Substitutions in a minibinder against chemotaxis protein CheW

Target, chemotaxis protein CheW: MQAITENTQSLQYLTFQSRQDCYAIEILSIKEIIELGSVTKVPLMPEFIKGVINLRGSVVPVIDLSARLCGEVIEVGRRTCIIICEFSISDNLIEMGVIVDGVNEVIEVDAKDLTNSPQFGAQIRADFIASMVRRGDELLIALDLEKVLSVEEMAELIELSERGSHLGESA

Starting minibinder: GPRFRMSGRFFEDDEEEAEAAMDRLIARLGVTEEEFEELFELAEEMVRERDPDADDDEVANGAYIILLNLAISQ

Co-folded model of the target and the binder:
């Protein structure tokens, strides 16, 4: 019981690679990490929306993080994987996948090592940055996944999937 | 063991970083070195069953991911 209150001051992050840079996301958002398999493309979507996968019977949209952050499609390598994240949106639990170049480790970060001041000259949009994580002599960008994954792009993907399903049934 | 199989495969030419990452994973899982070796071997078997064509590097990477998932679930 008391550990829950104290844990709000010590956050846990997964560190991972996207292109040549290391990022972090809070593990509370992470459901699991899976290998990159076949991704079903969804027509008329921005290039950073790779498509959808079947995760144990559920349709899960997958985002190319490299394309989202810097506009360049990921080059798939041996460590490429998908971080499956879970969000509560309008009282629904939504799963989304984020393709990354590789995962590194889970770290525990004290609140004193988190700052809300984005670095000037950051290479990605400032609204994608939840905080900066200090680890030794390094500063890592902790991503705001709700911003990176954009509710608008999700809504469009969901609506197009529903419309495509109705058209297929009619045909 | 797992440290030997992982050296130089995930962190090219940086055995010290790979060993440090493994040490931290072992500590986070709360297991002994022997228990970790057994878990890693079991994870490698799981990867090979899912992908019989995986090479040794892919198997080791997949096993590491399985153990990371275990650590995340704690």
């Amino acid at each position: 019981m008391q550990a829950i209150t104290e844990n709000t001051q010590s956050l846990q992050y997964l560190t991972f690679q996207s292109r040549q840079d290391c990022y972090a996301i809070e593990i509370l958002s992470i459901k699991e990490i899976i290998e990159l398999g076949s991704v079903t493309k969804v027509p008329l979507m921005p290039e950073f929306i790779k498509g959808v996968i079947n995760l144990r019977g559920s349709v899960v949209p997958v985002i190319d993080l490299s394309a989202r952050l810097c506009g360049e499609v990921i080059e798939v390598g041996r460590r490429t994987c998908i971080i499956i994240c879970e969000f509560s949106i309008s009282d629904n639990l939504i799963e989304m996948g984020v393709i990354v170049d590789g995962v590194n480790e889970v770290i525990e970060v004290d609140a004193k090592d988190l700052t809300n001041s984005p670095q000037f000259g950051a290479q990605i949009r400032a609204d994608f940055i939840a905080s900066m994580v200090r680890r030794g002599d390094e500063l890592l960008i902790a991503l705001d996944l709700e911003k990176v994954l954009s509710v608008e792009e999700m809504a469009e993907l969901i609506e197009l999937s529903e419309r495509g399903s109705h058209l297929g049934e009619s045909a | 063991g797992p440290r030997f199989r992982m050296s130089g495969r995930f962190f090219e030419d940086d055995e010290e970083e790979a060993e440090a990452a493994m040490d931290r994973l072992i500590a986070r899982l709360g297991v002994t070195e022997e228990e970790f070796e057994e878990l890693f071997e079991l994870a490698e078997e799981m990867v090979r069953e899912r992908d019989p064509d995986a090479d040794d590097d892919e198997v080791a990477n997949g096993a590491y991911i399985i153990l990371l998932n275990l650590a995340i679930s704690q």

All structures and effects described here come from computation, and none has been measured by experiment.

1. The binder substitutions p.Asp55Tyr and p.Asn69Tyr give a large predicted loss against the starting design. Originally, Asp55 in a binder loop forms a salt bridge with CheW Arg78, while Asn69 in helix 4 rests against CheW Glu32 and Ile33 and hydrogen-bonds to the Ile33 backbone. The mutant cannot be placed reliably on the target. Tyrosine removes the charge at 55 and may be too bulky at 69, but the two effects are not separated. The starting design remains the current lead.

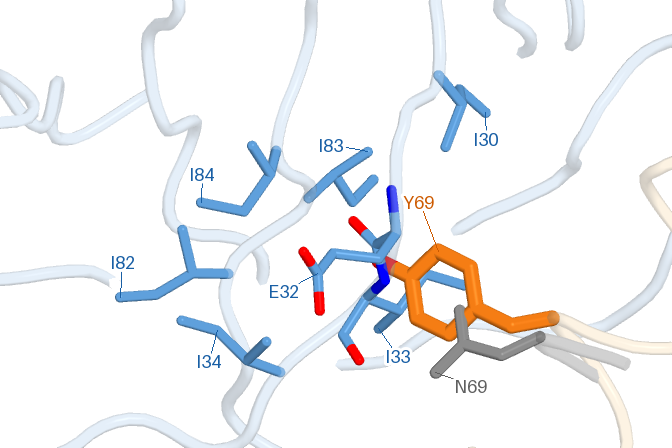
Substitution p.Asn69Tyr overlaid on the earlier pose near CheW Glu32, Ile33 and Ile34, with the old side chain gray, the new one orange and target residues blue. Throughout, dashed lines are the polar contacts of just the one model drawn; the description keeps to bonds found in a majority of the models.

2. A mutant carrying p.Asp55Glu, p.Tyr64Arg and p.Ile65Gln ranks far worse and is set aside. In the current lead, Asp55 pairs with CheW Arg78, Tyr64 hydrogen-bonds to the backbone of CheW Asn104, and Ile65 lies against CheW Ile33. No dependable binding mode emerges after the changes. Since glutamate keeps the charge at 55, the more polar side chains facing the target's strands at 64 and 65 are the likelier cause.

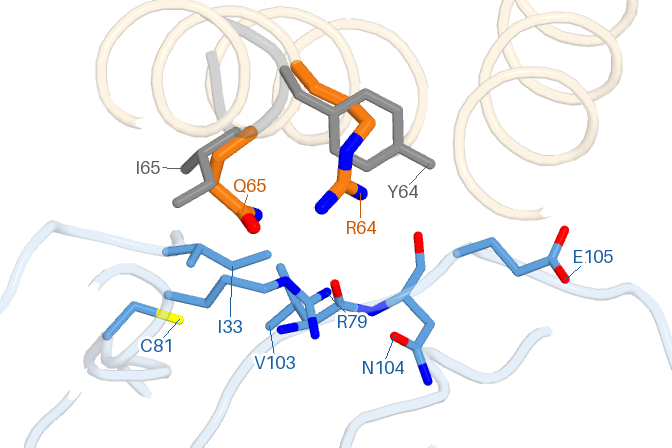
Substitutions p.Tyr64Arg and p.Ile65Gln overlaid on the earlier pose, with CheW Ile33, Val103 and Asn104.

3. Together, p.Glu12Arg, p.Glu45Arg and p.Glu58Asp yield a predicted gain. Binder Glu58 in helix 4 only grazes CheW Arg78, whereas the shorter Asp58 settles against it and forms a salt bridge. Binder Tyr64 also gains packing against CheW Asn104. Positions 12 and 45 have no lasting target contact before or after, although their charge reversals make the binder less acidic. No one substitution can be credited, and all three enter the current lead.

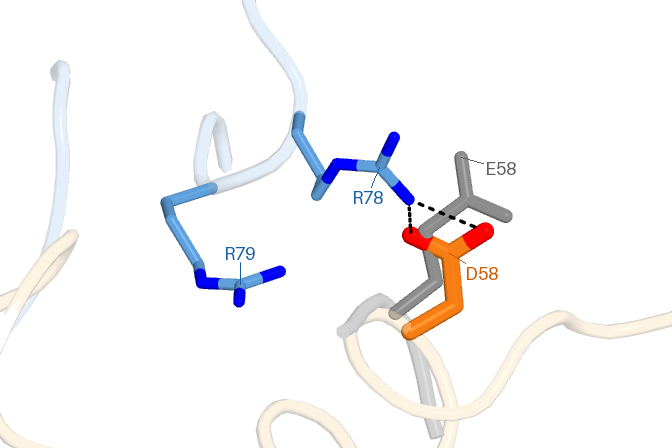
Substitution p.Glu58Asp beside CheW Arg78 and Arg79.

4. Combining p.Tyr64Phe with p.Ile65Lys produces a large predicted loss. Phenylalanine lacks the hydroxyl that binder Tyr64 presumably uses to bond to the CheW Asn104 backbone, and lysine brings a charge where binder Ile65 meets the nonpolar CheW Ile33. Either change could explain why the mutant's position on the target becomes uncertain. Neither is kept.

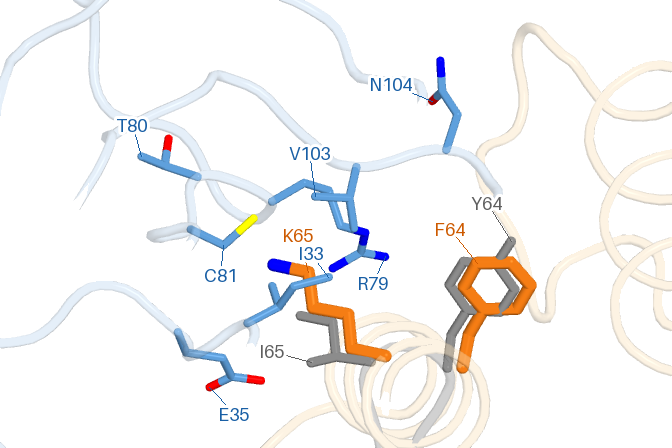
Substitutions p.Tyr64Phe and p.Ile65Lys overlaid on the earlier pose, with CheW Ile33, Cys81 and Asn104.

5. With p.Phe10Leu, p.Asp58Glu, p.Ile65Lys and p.Ile66Gly, the binder ranks far worse, so the current lead stands. Before the changes, binder Phe10, Asp58 and Ile65 contact CheW Arg79, Arg78 and Ile33, respectively, and binder Ile66 has no regular target partner. The mutant gives no trustworthy complex. Lysine may again disturb a nonpolar contact, and glycine could destabilize helix 4.

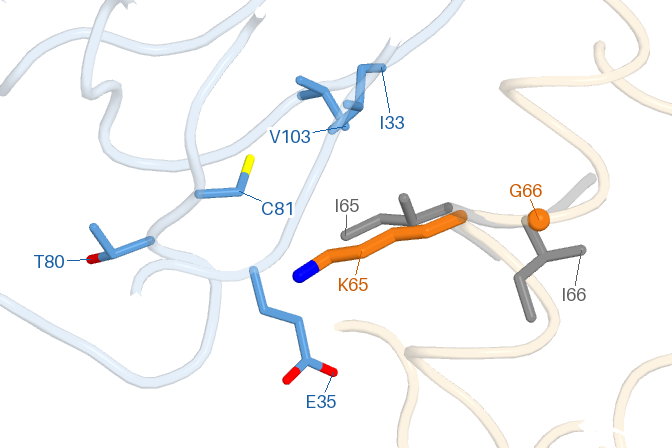
Substitutions p.Ile65Lys and p.Ile66Gly, with CheW Ile33, Glu35 and Cys81.

6. The single substitution p.Arg9His leaves the ranking essentially unchanged. Arg9 in binder helix 1 only brushes CheW Arg78 and Arg79, and histidine keeps a similarly faint contact with Arg79. Neither side chain appears to contribute much at this edge of the interface, and the current lead retains arginine.

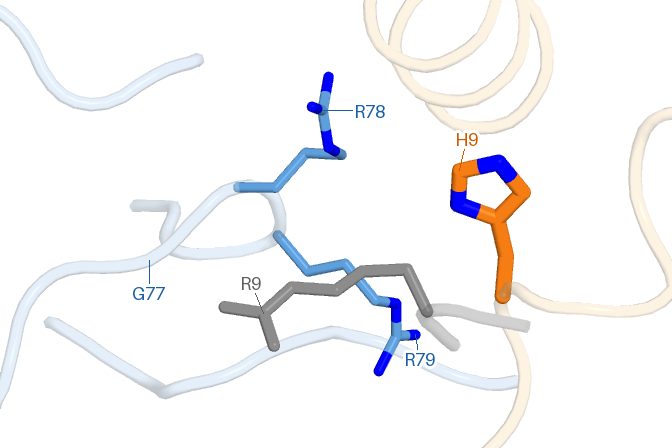
Substitution p.Arg9His near CheW Gly77, Arg78 and Arg79.

7. Pairing p.Asp58Glu with p.Ile65Lys brings a large predicted loss. The current lead has a salt bridge from Asp58 to CheW Arg78 and a nonpolar contact from Ile65 to CheW Ile33, whereas the mutant has no reliable placement. Lys65 is common to mutants 4, 5 and 7, which suggests that a charge is poorly tolerated there, although none tests it alone. Both substitutions are dropped.

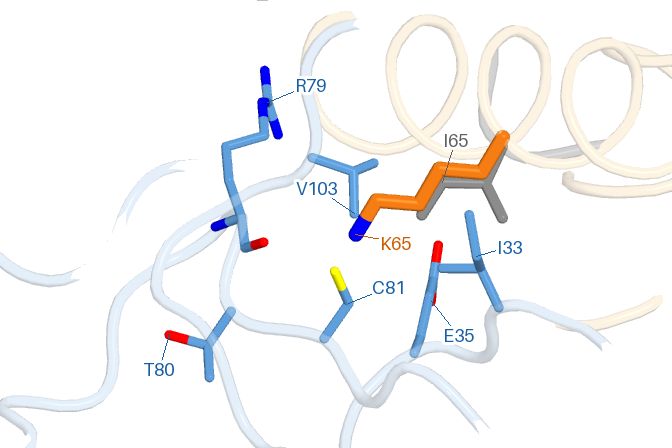
Substitution p.Ile65Lys overlaid on the earlier pose, with CheW Ile33, Glu35 and Cys81.

8. The mutant with p.Phe40Trp and p.Asp56Glu ranks better and becomes the current lead. Neither position 40 in binder helix 3 nor position 56 in helix 4 touches the target consistently, with the old side chains or the new. The contacts therefore do not explain the result; an effect on the binder's own fold is possible.

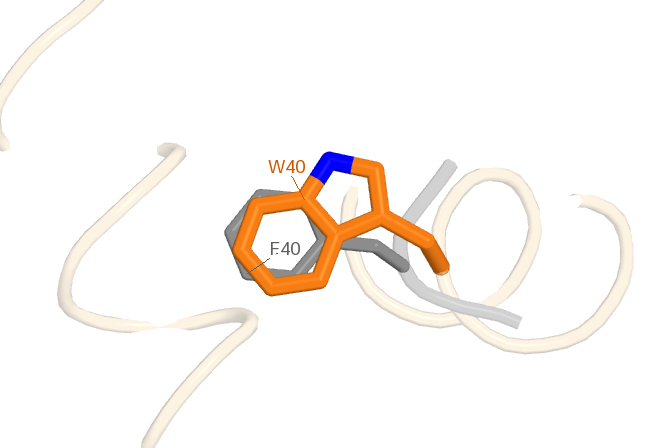
Substitution p.Phe40Trp, with no CheW residue near enough to be drawn.

9. Introducing p.Arg50Phe and p.Asp55Tyr leads to a large predicted loss, and neither is retained. Arg50 in binder helix 3 forms a salt bridge with CheW Glu35, and binder Asp55 forms another with CheW Arg78. Uncharged aromatic rings can replace neither pairing, which may be why the mutant finds no well-defined position on the target.

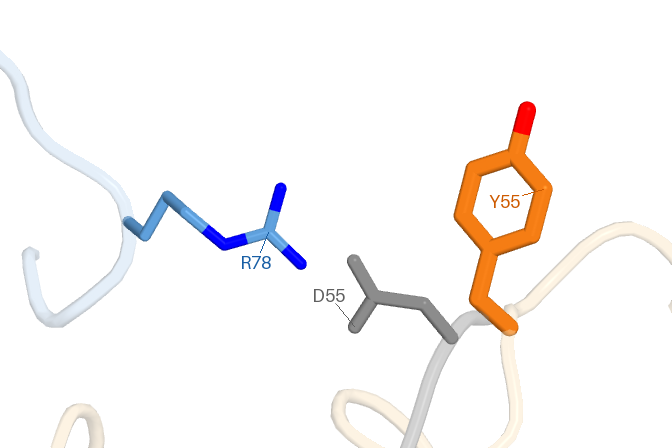
Substitution p.Asp55Tyr beside CheW Arg78.

10. On its own, p.Arg50Tyr ranks far worse than the current lead. The salt bridge to CheW Glu35 disappears, and tyrosine makes no persistent target contact in its place. Because nothing else is substituted, this is good evidence for the value of binder Arg50, probably as a long, positive side chain that reaches an acidic target loop residue. Arginine stays.

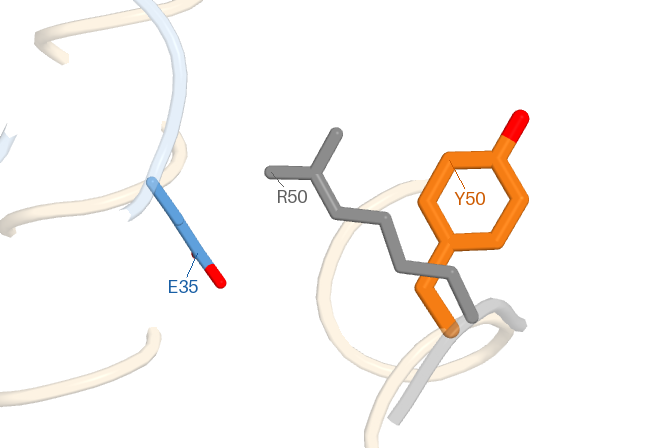
Substitution p.Arg50Tyr beside CheW Glu35.

11. The set p.Arg12His, p.Arg24Met, p.Arg28Ala and p.Leu68Ser gives a large predicted loss and is discarded. In helix 2 of the current lead, Arg24 forms a salt bridge with CheW Glu105, despite lying near CheW Arg135, and Arg28 hydrogen-bonds to CheW Gln12 and leans on Val106. Binder Leu68 nestles among CheW Leu14, Ile33, Val103 and Glu105, while binder Arg12 has no stable partner. The mutant cannot be positioned with confidence. Small, polar serine would leave the largely hydrophobic site unfilled, but removing the helix 2 arginines may matter as well.

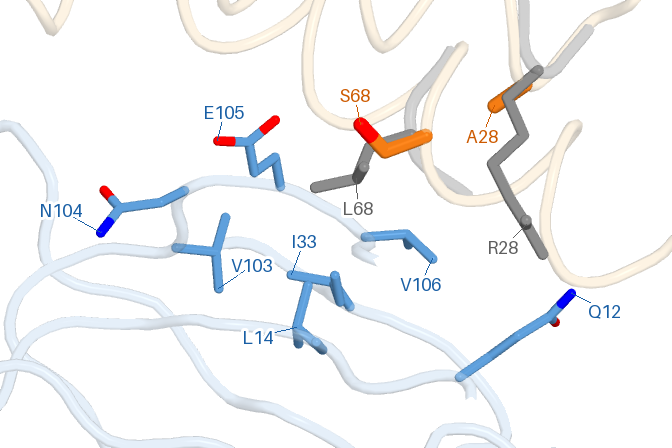
Substitutions p.Leu68Ser and p.Arg28Ala overlaid on the earlier pose, with CheW Gln12, Leu14, Ile33, Val103 and Val106.

12. The lone substitution p.Ala21Ile produces a predicted gain. Ala21 in binder helix 2 scarcely reaches CheW Glu105, whereas isoleucine packs against it. The larger side chain plausibly fills a gap, since even a charged residue such as glutamate offers methylene groups for nonpolar contact. Ile21 joins the current lead.

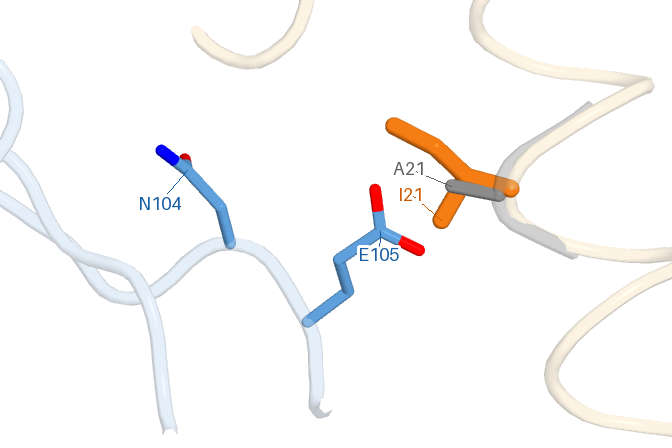
Substitution p.Ala21Ile near CheW Asn104 and Glu105.

13. A mutant bearing p.Asp57Ser, p.Asn61Met and p.Ile72Arg ranks far worse and is not carried forward. Along helix 4 of the current lead, Asp57 rests on CheW Arg78, Asn61 lightly touches CheW Arg78 and Arg79, and Ile72 sits against CheW Ile30, Ile33 and Val106. No credible arrangement is predicted for the mutant. Placing a charged arginine in that hydrophobic patch is a likely cause, though the other substitutions may contribute.

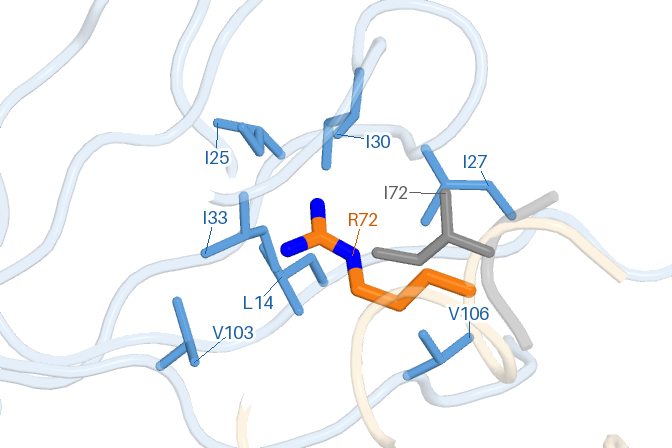
Substitution p.Ile72Arg overlaid on the earlier pose, with CheW Ile27, Ile30, Ile33 and Val106.

14. For p.Asp58Glu with p.Tyr64Phe, the result is a predicted loss. Binder Phe64 packs against CheW Val103 and Asn104 but lacks tyrosine's hydrogen bond to the Asn104 backbone. CheW Arg78 loses its salt bridges to binder positions 58 and 55, and binder Ile72 no longer meets CheW Val106. Ring packing apparently does not make up for these combined losses, and the current lead is unchanged.

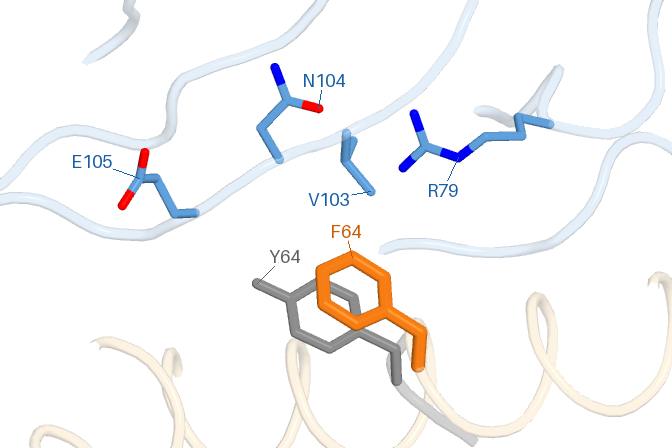
Substitution p.Tyr64Phe near CheW Val103, Asn104 and Glu105.

15. The combination of p.Phe10Leu and p.Asp58Glu ranks about level with the current lead and is not adopted. Binder Phe10 had rested on CheW Arg79; now Leu10 and Arg9 make backbone hydrogen bonds with CheW Arg78. That arginine loses its salt bridges to binder positions 55 and 58 and its contact with Asp57, and comes near the like charge of binder Arg12. Binder Ile72 also parts from CheW Val106. The new bonds may roughly offset these costs.

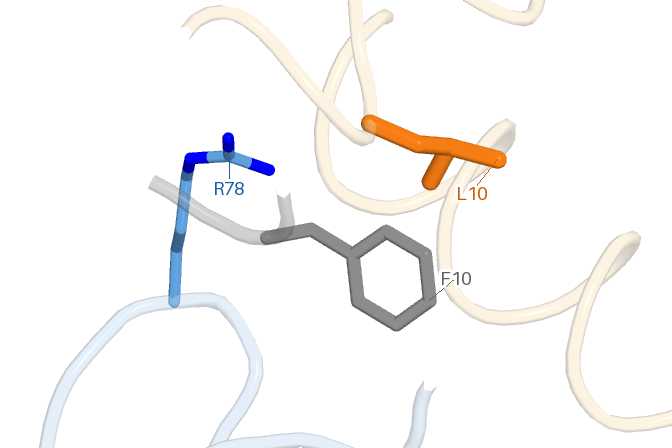
Substitution p.Phe10Leu near CheW Arg78, with the old binder overlaid on the new pose.

16. With p.Arg3Ala, p.Met6Ala, p.Phe10Leu and p.Phe36Met, the mutant ranks better, and all four pass into the current lead. Binder positions 3, 6 and 36 have no sustained target contact in either form. Leu10 only skims CheW Arg79, where Phe10 had packed, but binder Asn61 now lies against Arg79 and hydrogen-bonds to it. The contact of binder Ile72 with CheW Val106 is lost. A better fit around Arg79 could underlie the gain, which cannot be assigned to any one substitution.

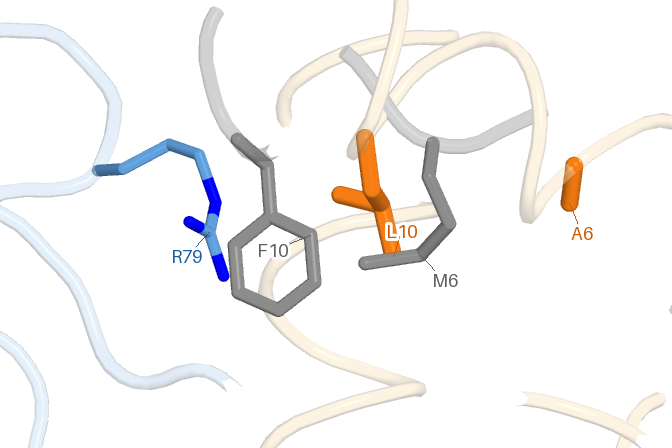
Substitutions p.Phe10Leu and p.Met6Ala near CheW Arg79, with the old binder overlaid on the new pose.

17. The substitutions p.Met22Arg, p.Tyr64Phe, p.Leu68Ile and p.Ile72Leu amount to a predicted loss, and none is kept. Binder Phe64 again packs against CheW Val103 and Asn104 without the backbone hydrogen bond. Where binder Leu68 fits closely, the β-branched Ile68 only grazes CheW Leu14, Ile33, Asn104 and Glu105, suggesting that shape matters as well as hydrophobicity. Binder Asn61 loses its hydrogen bond to CheW Arg79, and position 22 still has no firm target contact. These changes seem to outweigh two apparent benefits: binder Leu72 adds CheW Ile27 and Val106 to the existing Ile30 and Ile33 contacts, and binder Glu17 is no longer near the like charge of CheW Glu105.

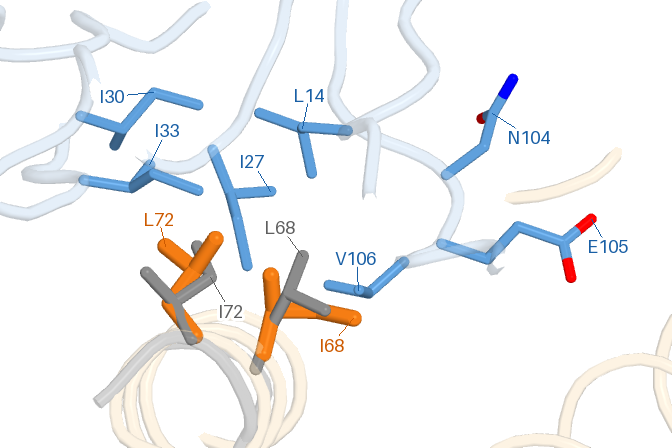
Substitutions p.Leu68Ile and p.Ile72Leu, with CheW Leu14, Ile27, Ile30, Ile33 and Val106.

18. Adding p.Gly8Arg and p.Asp58Glu gives a predicted gain, and both are carried forward. Binder position 8 has no regular target contact before or after, and Glu58 exchanges the salt bridge with CheW Arg78 for a glancing contact with CheW Glu35. Elsewhere, binder Phe11 gains packing against CheW Arg79, and binder Ile65 against CheW Glu35 and Cys81, while binder Asn61 loses its hydrogen bond to Arg79. The benefit may thus be indirect, and the salt bridge at 58 appears dispensable.

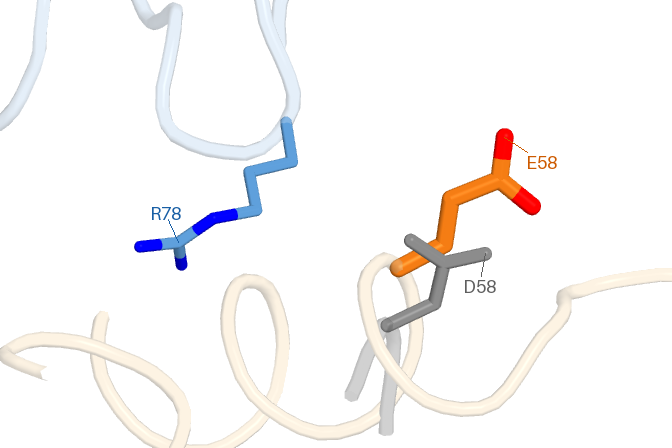
Substitution p.Asp58Glu near CheW Arg78.

Mutant 18 is the best design overall, with a confidently predicted interface, and ranks far better than the starting design. Its sequence is: GPAFRASRRLFRDDEEEAEAIMDRLIARLGVTEEEMEELWELAERMVRERDPDADEDEVANGAYIILLNLAISQ

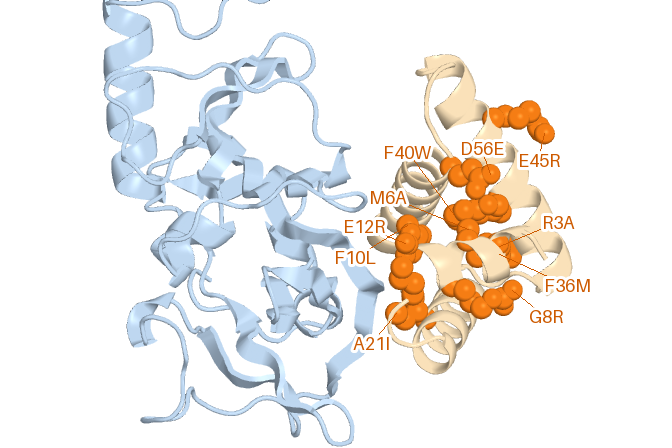
The whole final complex, with CheW pale blue, the binder pale orange and side chains that differ from the start shown as orange spheres.

The predictions favor a binder that lays a largely hydrophobic face of helix 4 across the CheW strands. Binder Ile65, Leu68 and Ile72 converge on CheW Ile33, with Leu68 also reaching CheW Leu14 and Val103. Beside them, binder Tyr64 and Asn69 hydrogen-bond to the target backbone at Asn104 and Ile33. Mutants with polar or charged residues at 65, 68 or 72, isoleucine at 68, or a replacement for Tyr64 or Asn69 all rank worse, although each carries other substitutions too.

Around this core, the predictions favor arginines opposite the target's acidic residues. The clearest case is binder Arg50 with CheW Glu35, where an aromatic replacement is strongly disfavored; binder Arg24 and Arg28 likewise pair with CheW Glu105 and Glu108. At binder position 21, isoleucine is preferred to alanine for packing against CheW Glu105. The target loop bearing Arg78 and Arg79 accepts more varied arrangements: in the best design it is held by backbone hydrogen bonds with binder Arg9 and Leu10 and by packing from Leu10, Phe11, Asp57 and Asn61, with no salt bridge from position 58.